# A minibinder against a Nostoc L,D-TPase catalytic domain-containing protein

The starting design was a 75-residue minibinder with three helices, and it had no well-defined place on its target, an L,D-TPase catalytic domain-containing protein from Nostoc. All structures and outcomes described here were computed, and none was tested experimentally.

Target sequence: MASSMAKETPIYSAVVSTDTRSEVNQTVSTSPSTPSNIIQPQETVNKKYLLLNLSDRRVYVYKDGKLQASYPVAIGRSGWETPTGTFAVINMEQNPIWQNPFTQEIIPAGSQNPLGVAWIGFLSNGGAEIGFHGTTNEKLIGQAVSHGCVRMRNQDILKLYQQVTIGMPVKVVP

Starting binder sequence: MSKKEKIEKLKKESKEIYEKAEKLLKENGLDGEFDMFLDYLNDYAEYGYLENLEEAEEALEELEEQYKILKEIIQ

Here is the predicted structure of the unmutated complex.
Amino acid sequence: MASSMAKETPIYSAVVSTDTRSEVNQTVSTSPSTPSNIIQPQETVNKKYLLLNLSDRRVYVYKDGKLQASYPVAIGRSGWETPTGTFAVINMEQNPIWQNPFTQEIIPAGSQNPLGVAWIGFLSNGGAEIGFHGTTNEKLIGQAVSHGCVRMRNQDILKLYQQVTIGMPVKVVP
Amino acid sequence: MSKKEKIEKLKKESKEIYEKAEKLLKENGLDGEFDMFLDYLNDYAEYGYLENLEEAEEALEELEEQYKILKEIIQ
């Protein structure tokens, strides 16, 4: 009985907004978002980020303001748009295992796994997760066909995986 | 009926089942919560026909089983 890797479904329990605290803070922040957008003297955090441009159907890897790579993607279809905004990588896994939420069946990594060869998650909303993942059908790359997730050719997501770390910003624009 | 014609018929049937599942989830306000499950079903509806008749038949059977389970849970 192969239960040693019974995938501990992490309790992605009902996570609503991460900032549920309402703070009454009368100190006006003087950090405007406009004039100092590139000057961060104490912050040497990785200036690498992902830009997902839904109009382009492409994800771009930037480092220190310079484009490093880009890859075509499939995105959410009309009525199921990939959410726009600023997110961060929250989890990632190569050769992921997927659990069917209705049957509880565990689908191992391989040709029948809808995640393909890798997963990079950036949004978790009430049991639904959105992220970049591989695919079993690379003919659909470049189209708006998913229900919110971002599909990549398997070779491309492996390259992206090597460039991404937990906490890395993910900007999604129209 | 040729193999090609059988595959196209199975593709149409699979697409119809997928669309019913999508509609059922949407009508119950669950569409956003089950995005990956819907992507999983769509892969069967679109992918299984590209290779051969046996895979197309297996894809349809899987879609039918998943849709049946979905109905039992929701309805």
């Amino acid at each position: 009985m192969a239960s040693s890797m019974a995938k501990e479904t992490p309790i992605y329990s009902a996570v609503v907004s991460t900032d549920t605290r309402s703070e009454v803070n009368q100190t006006v922040s003087t950090s405007p978002s406009t004039p100092s957008n590139i000057i961060q003297p104490q912050e040497t955090v990785n200036k690498k980020y992902l830009l997902l441009n839904l109009s382009d159907r492409r994800v771009y890897v930037y480092k220190d303001g310079k484009l490093q790579a880009s890859y075509p993607v499939a995105i959410g279809r009309s009525g199921w748009e990939t959410p726009t905004g600023t997110f961060a990588v929250i989890n990632m896994e190569q050769n992921p295992i997927w659990q069917n939420p209705f049957t509880q069946e565990i689908i191992p990594a391989g040709s029948q796994n809808p995640l393909g060869v890798a997963w990079i998650g950036f949004l978790s909303n009430g049991g639904a997760e959105i992220g970049f993942h591989g695919t079993t059908n690379e003919k659909l790359i470049g189209q708006a066909v998913s229900h919110g997730c971002v599909r990549m050719r398997n070779q491309d997501i492996l390259k992206l995986y090597q460039q991404v770390t937990i906490g890395m910003p993910v900007k999604v624009v129209p | 009926m040729s193999k090609k014609e059988k595959i196209e018929k199975l593709k149409k049937e699979s697409k119809e089942i997928y669309e019913k599942a999508e509609k059922l989830l949407k009508e119950n306000g669950l569409d956003g919560e089950f995005d990956m499950f819907l992507d999983y079903l769509n892969d069967y509806a679109e992918y299984g026909y590209l290779e051969n008749l046996e895979e197309a038949e297996e894809a349809l059977e899987e879609l039918e089983e998943q849709y049946k389970i979905l109905k039992e849970i929701i309805q």

## Helices 1 and 2

The first step, Y47F in binder helix 2, was predicted to be tolerated but offered no advantage and was not kept. The ring lost its hydroxyl, and the binder's placement stayed uncertain.

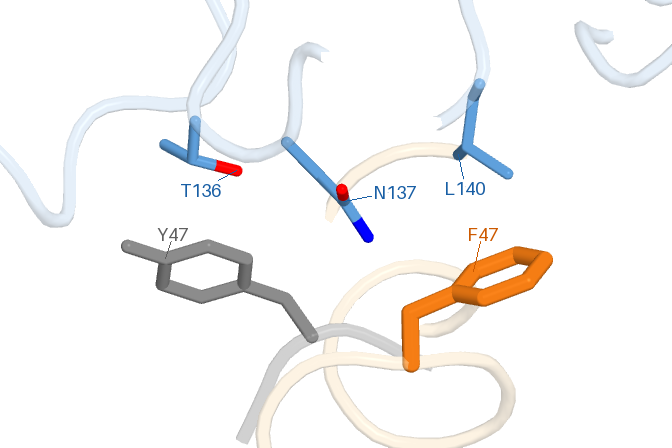
Y47F near target T136, N137 and L140, with the old side chain in gray, the new one in orange and target residues in blue. Throughout, dashed lines are the polar contacts of just the one model drawn; the text counts only contacts that most of the models share.

Step 2 paired L25A in helix 1 with D39E in helix 2, for a predicted loss. One mutation trimmed a hydrophobic side chain and the other lengthened an acid, but without a reliable pose no contact could explain the result.

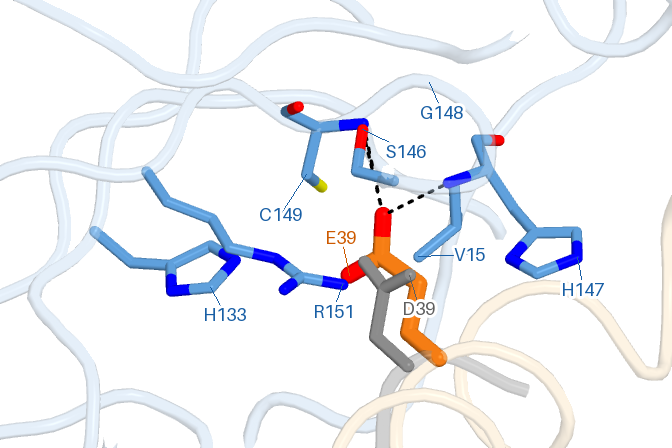
D39E with target residues including H133, H147 and R151.

D39Q, in step 3, left the prediction about level and was set aside. Exchanging the acid for a longer, neutral amide did not settle the binder on the target.

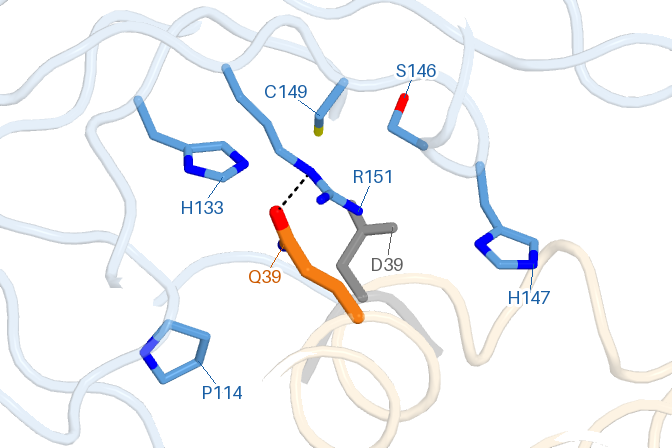
D39Q with target residues including P114, H147 and R151.

In step 4, L25E was predicted to be damaging, and the pose remained unresolved. Both designs lacking this leucine had fared worse, perhaps because its hydrophobic bulk supported the binder's fold.

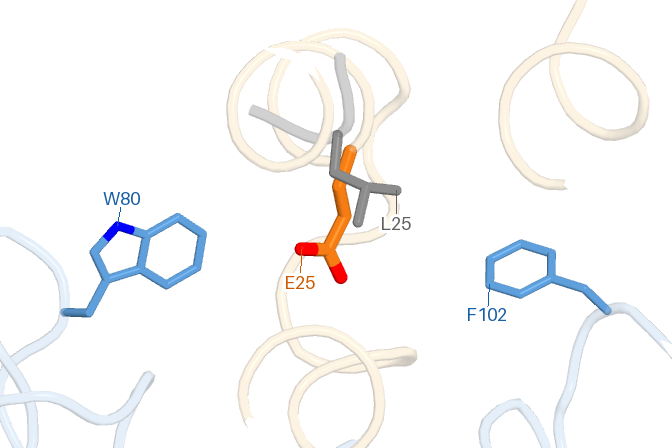
L25E with target W80 and F102.

With N42Q in step 5, the modelled interface improved. The binder now took a defined position, with Q42 in helix 2 hydrogen-bonded to target R151. Glutamine carries the same amide as asparagine one methylene farther out, and that reach probably brought it to the arginine. This design became the running best.

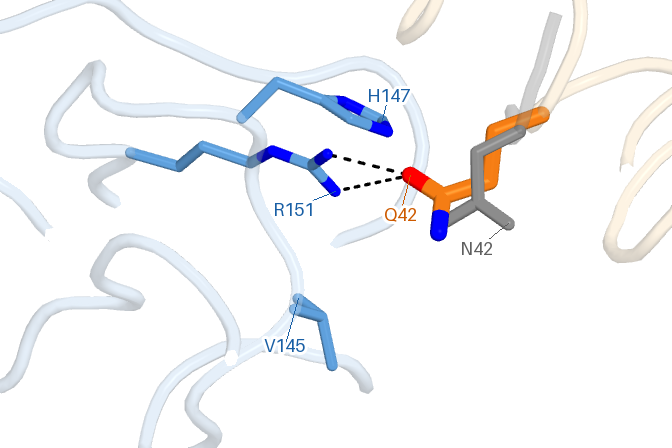
N42Q with target V145, H147 and R151.

## The target's aromatic patch and the region around R151

Step 6 combined K26Y, F37Q and L70F, and the modelled interface deteriorated sharply. In helix 1, K26 had lain against target W80 and hydrogen-bonded to the backbone of G79. F37 in helix 2 had covered target W98, N100, P101 and F102, while L70 in helix 3 also met F102. The mutant could no longer be placed reliably. An amide seems a poor substitute for a ring on so nonpolar a surface, but any of the three mutations could have contributed.

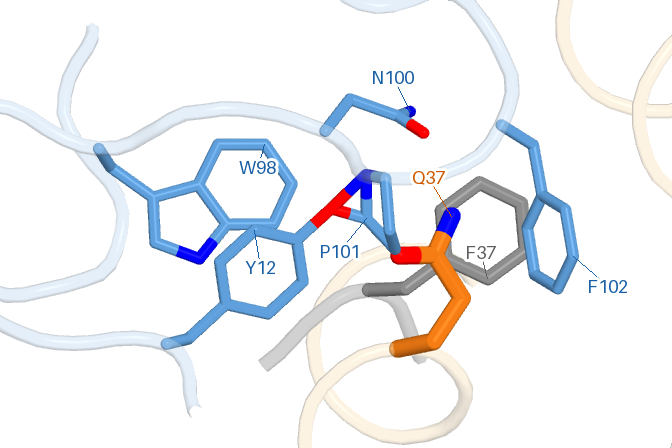
F37Q with target residues including W98, N100, P101 and F102.

L70E alone, in step 7, brought a large predicted loss. Leucine had given target F102 a hydrocarbon partner, whereas with glutamate the whole pose became uncertain. The likely cause was the cost of stripping water from a carboxylate to set it against a phenyl ring.

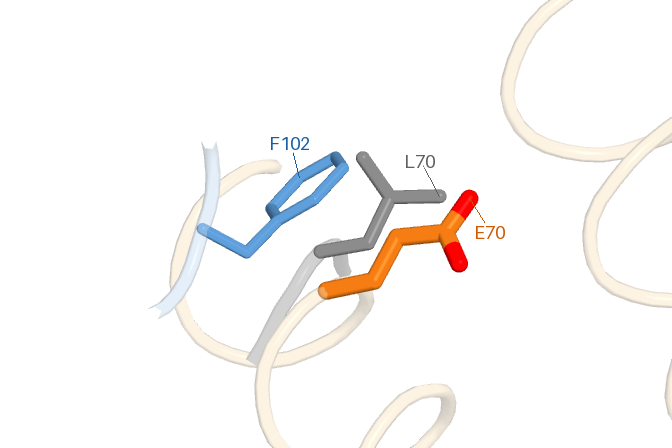
L70E with target F102.

Step 8 tried D39E by itself, with little predicted change. D39 had formed a hydrogen bond to target H147 and a salt bridge with R151. The longer E39 kept the bridge, hydrogen-bonded to target H133 instead, and packed against P114 and R151. Either acid apparently suited the arginine, and the running best retained aspartate.

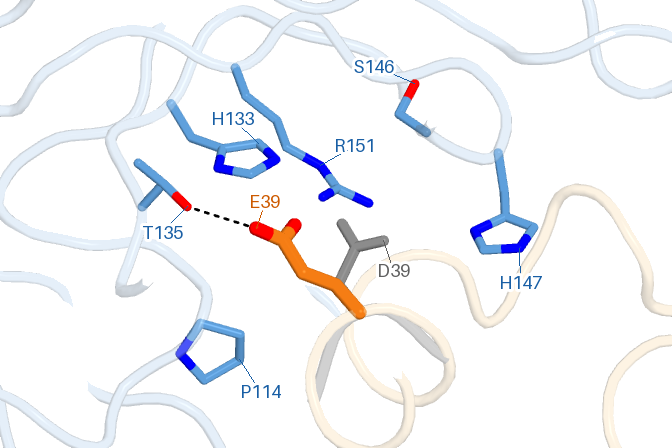
D39E with target residues including P114, H133, H147 and R151.

M36W, Y47F and I73V together were predicted to be damaging in step 9. M36 had nestled among target W98, L115, H133 and C149, Y47 had rested on target N137, and I73 in helix 3 had met target F102. No dependable pose survived. A rigid indole may have been too bulky for the methionine's niche, although the shorter valine could also have mattered.

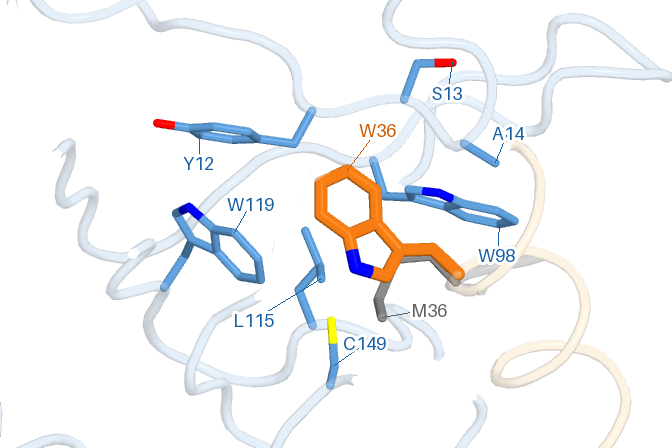
M36W with target residues including W98, L115, W119 and C149.

## The binder's loop and the start of helix 2

Step 10 introduced L30F and F37R, and the predicted loss was severe. L30, in the loop before helix 2, had made no consistent target contact, while F37 had sat on the target patch from W98 to F102. The binder again lost its defined position. Both polar replacements of F37 thus accompanied large losses, suggesting a need for the ring, though neither was tested alone.

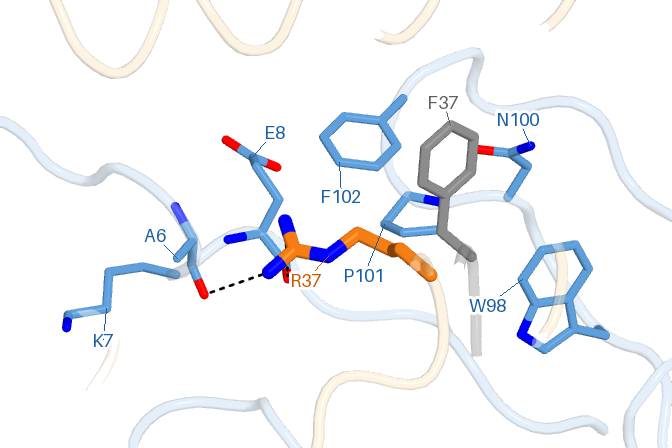
F37R with target residues including W98, N100, P101 and F102.

G32S, in step 11, was predicted to be neutral and was not adopted. Glycine and serine alike only grazed target A128 from the loop. Elsewhere, binder D39 gained packing against target R151, and binder Y47 lost its contact with target N137.

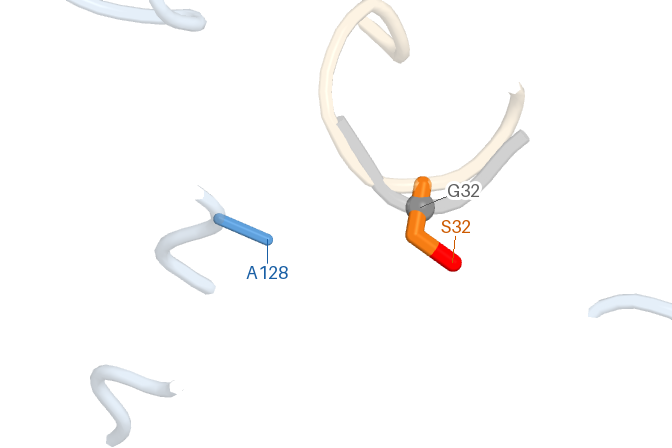
G32S with target A128.

Step 12, M36I, gave a predicted gain and was carried forward. Isoleucine preserved the contacts with target W98, L115, H133 and C149 and added P114, although binder Y47 parted from target N137. A compact, branched side chain may have fitted this largely hydrophobic niche better than flexible methionine or the much larger tryptophan.

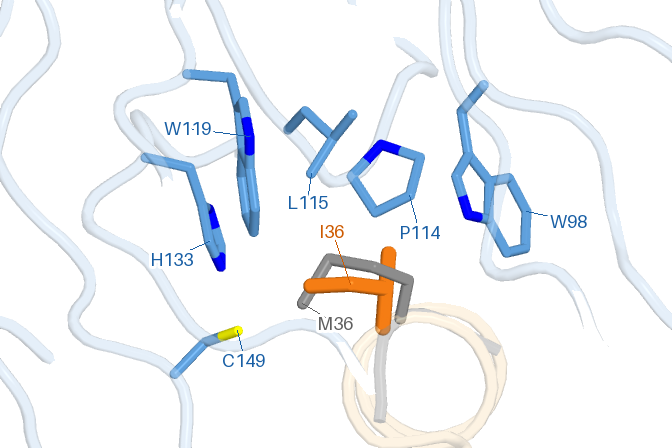
M36I with target W98, P114, L115, W119, H133 and C149.

F34Y and L70M were predicted to be advantageous in step 13, and both entered the running best. Y34 in the loop still lay against target P101 and F102, M70 still met F102, and binder I74 now reached that ring too. Unlike glutamate, methionine kept position 70 nonpolar. The pair may have enclosed F102 more snugly, but their contributions could not be separated.

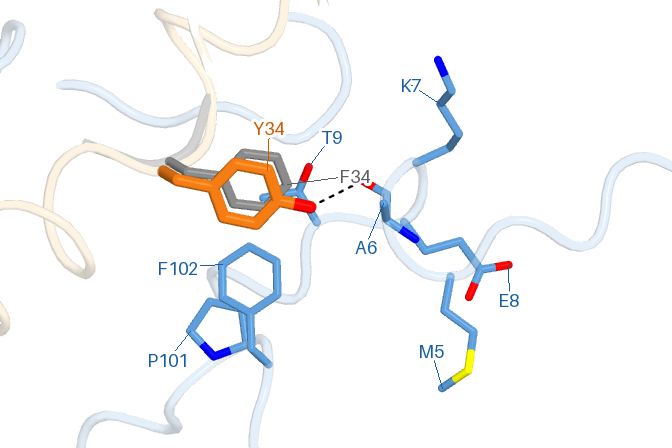
F34Y with target residues including P101 and F102.

## The far end of helix 2

Y47K made no appreciable difference to the prediction in step 14. In the running best, Y47 lay against target N137 and L140, whereas lysine hydrogen-bonded to the backbone of target T136. The trade appeared even, and tyrosine stayed.

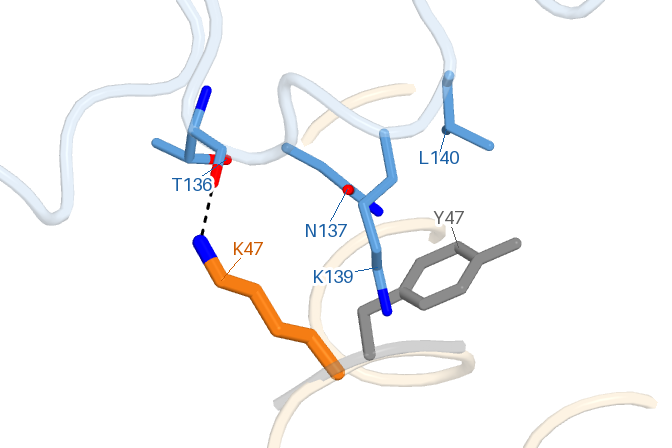
Y47K with target T136, N137, K139 and L140.

Step 15 coupled Y47K with E55D, a pair predicted to be tolerated without benefit. This time K47 merely brushed target T136 and N137, suggesting that its hydrogen bond was not a firm feature. Neither acid at position 55 in helix 3 engaged the target consistently, and the running best was unchanged.

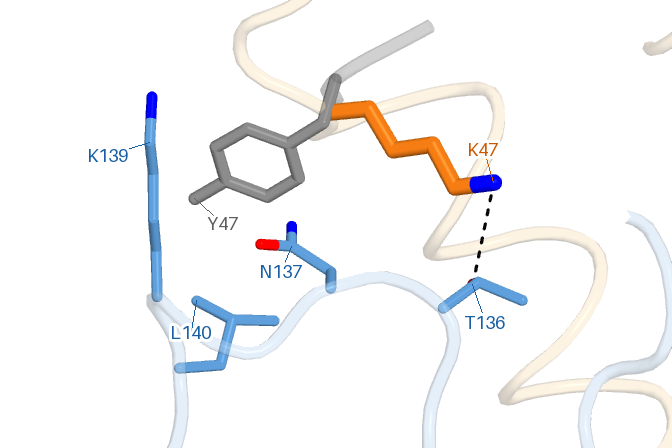
Y47K with target T136, N137, K139 and L140.

## Target H147 and the surrounding surface

With E22D, Y40W and I69M in step 16, the modelled interface deteriorated greatly. In helix 1, the shorter D22 kept the salt bridge to target R77 and the contact with W80, but lost both packing and a hydrogen bond with H147. W40 met target W98 and P114 as tyrosine had, while M69 in helix 3 kept target T103 but lost F102. Binder D39 gained contact with target S146 and a hydrogen bond to the H147 backbone. However, the hydrogen bonds from binder Q42 to target R151 and from binder D43 to target T136 disappeared. Helix 2 may have shifted, though no single mutation could be blamed.

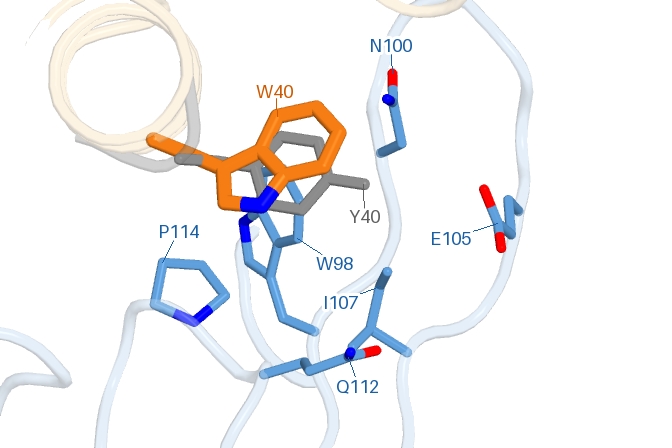
Y40W with target residues including W98, I107 and P114.

Step 17 brought together Y18L, D35Q and Y47K for a predicted gain, and all three were kept. Y18 in helix 1 had packed against and hydrogen-bonded to target H147, which L18 scarcely reached. D35 had met only H147, while Q35 also lay against target A128 and I130 and hydrogen-bonded to the E129 backbone. K47 gave up tyrosine's contacts with target N137 and L140 and found no stable replacement.

Elsewhere, binder I36 exchanged target H133 and C149 for W119, and binder K26 lost its bond to target G79. Binder D39 gained contact with target S146 and a hydrogen bond to the H147 backbone. Glutamine's reach and ability to donate a hydrogen bond offer a plausible explanation for the gain, since Y47K alone had been neutral, but D35Q was never separated from Y18L.

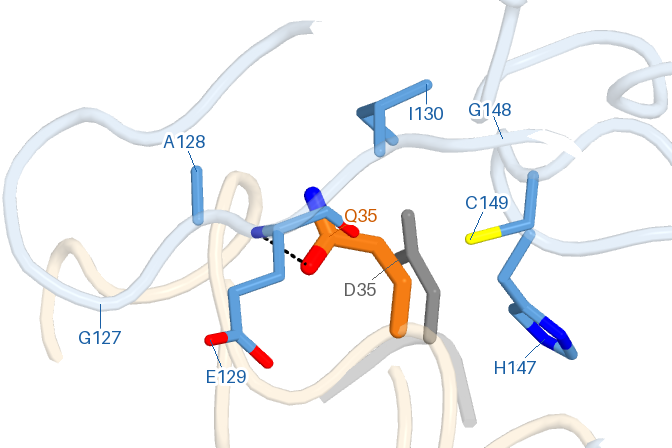
D35Q with target residues including A128, E129, I130 and H147.

## The interface as a whole

The design from step 17 was the best overall, carrying Y18L, F34Y, D35Q, M36I, N42Q, Y47K and L70M. It was predicted to be far better than the start, and its interface was modelled with confidence.

Final binder sequence: MSKKEKIEKLKKESKEILEKAEKLLKENGLDGEYQIFLDYLQDYAEKGYLENLEEAEEALEELEEQYKIMKEIIQ

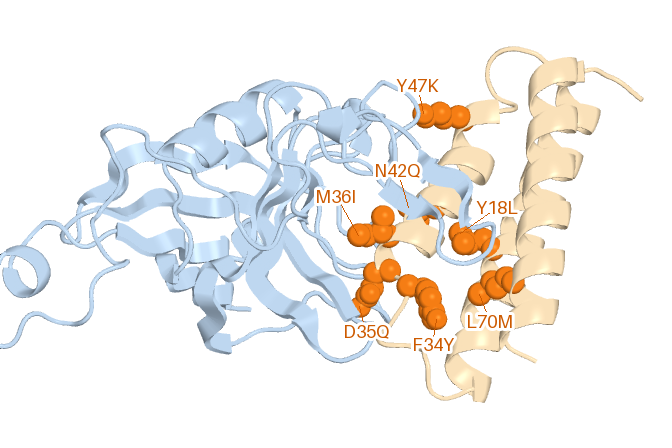
The final complex, with the target in pale blue, the binder in pale orange and side chains that differ from the start as orange spheres.

The predictions favored nonpolar cover for the target's aromatic patch. Binder rings at 34, 37 and 40 lay across target W98, P101, F102 and P114, while aliphatic side chains at 69, 70, 73 and 74 surrounded F102. At binder position 36, compact isoleucine was preferred beside target L115 and W119.

Next to this patch, they favored polar groups with sufficient reach: an acid at binder position 39 and glutamine at 42 for target R151. With less direct support, they also favored glutamine at 35 for the target's E129 backbone and glutamate at 22 for its R77 and H147. Binder positions 32, 47 and 55 accepted the substitutions tried.

The clearest things to avoid were acids in place of the binder's leucines at 70 and 25. The combined mutations also cautioned, less conclusively, against a polar residue at 37, tryptophan at 36 or 40, and a shorter acid at 22.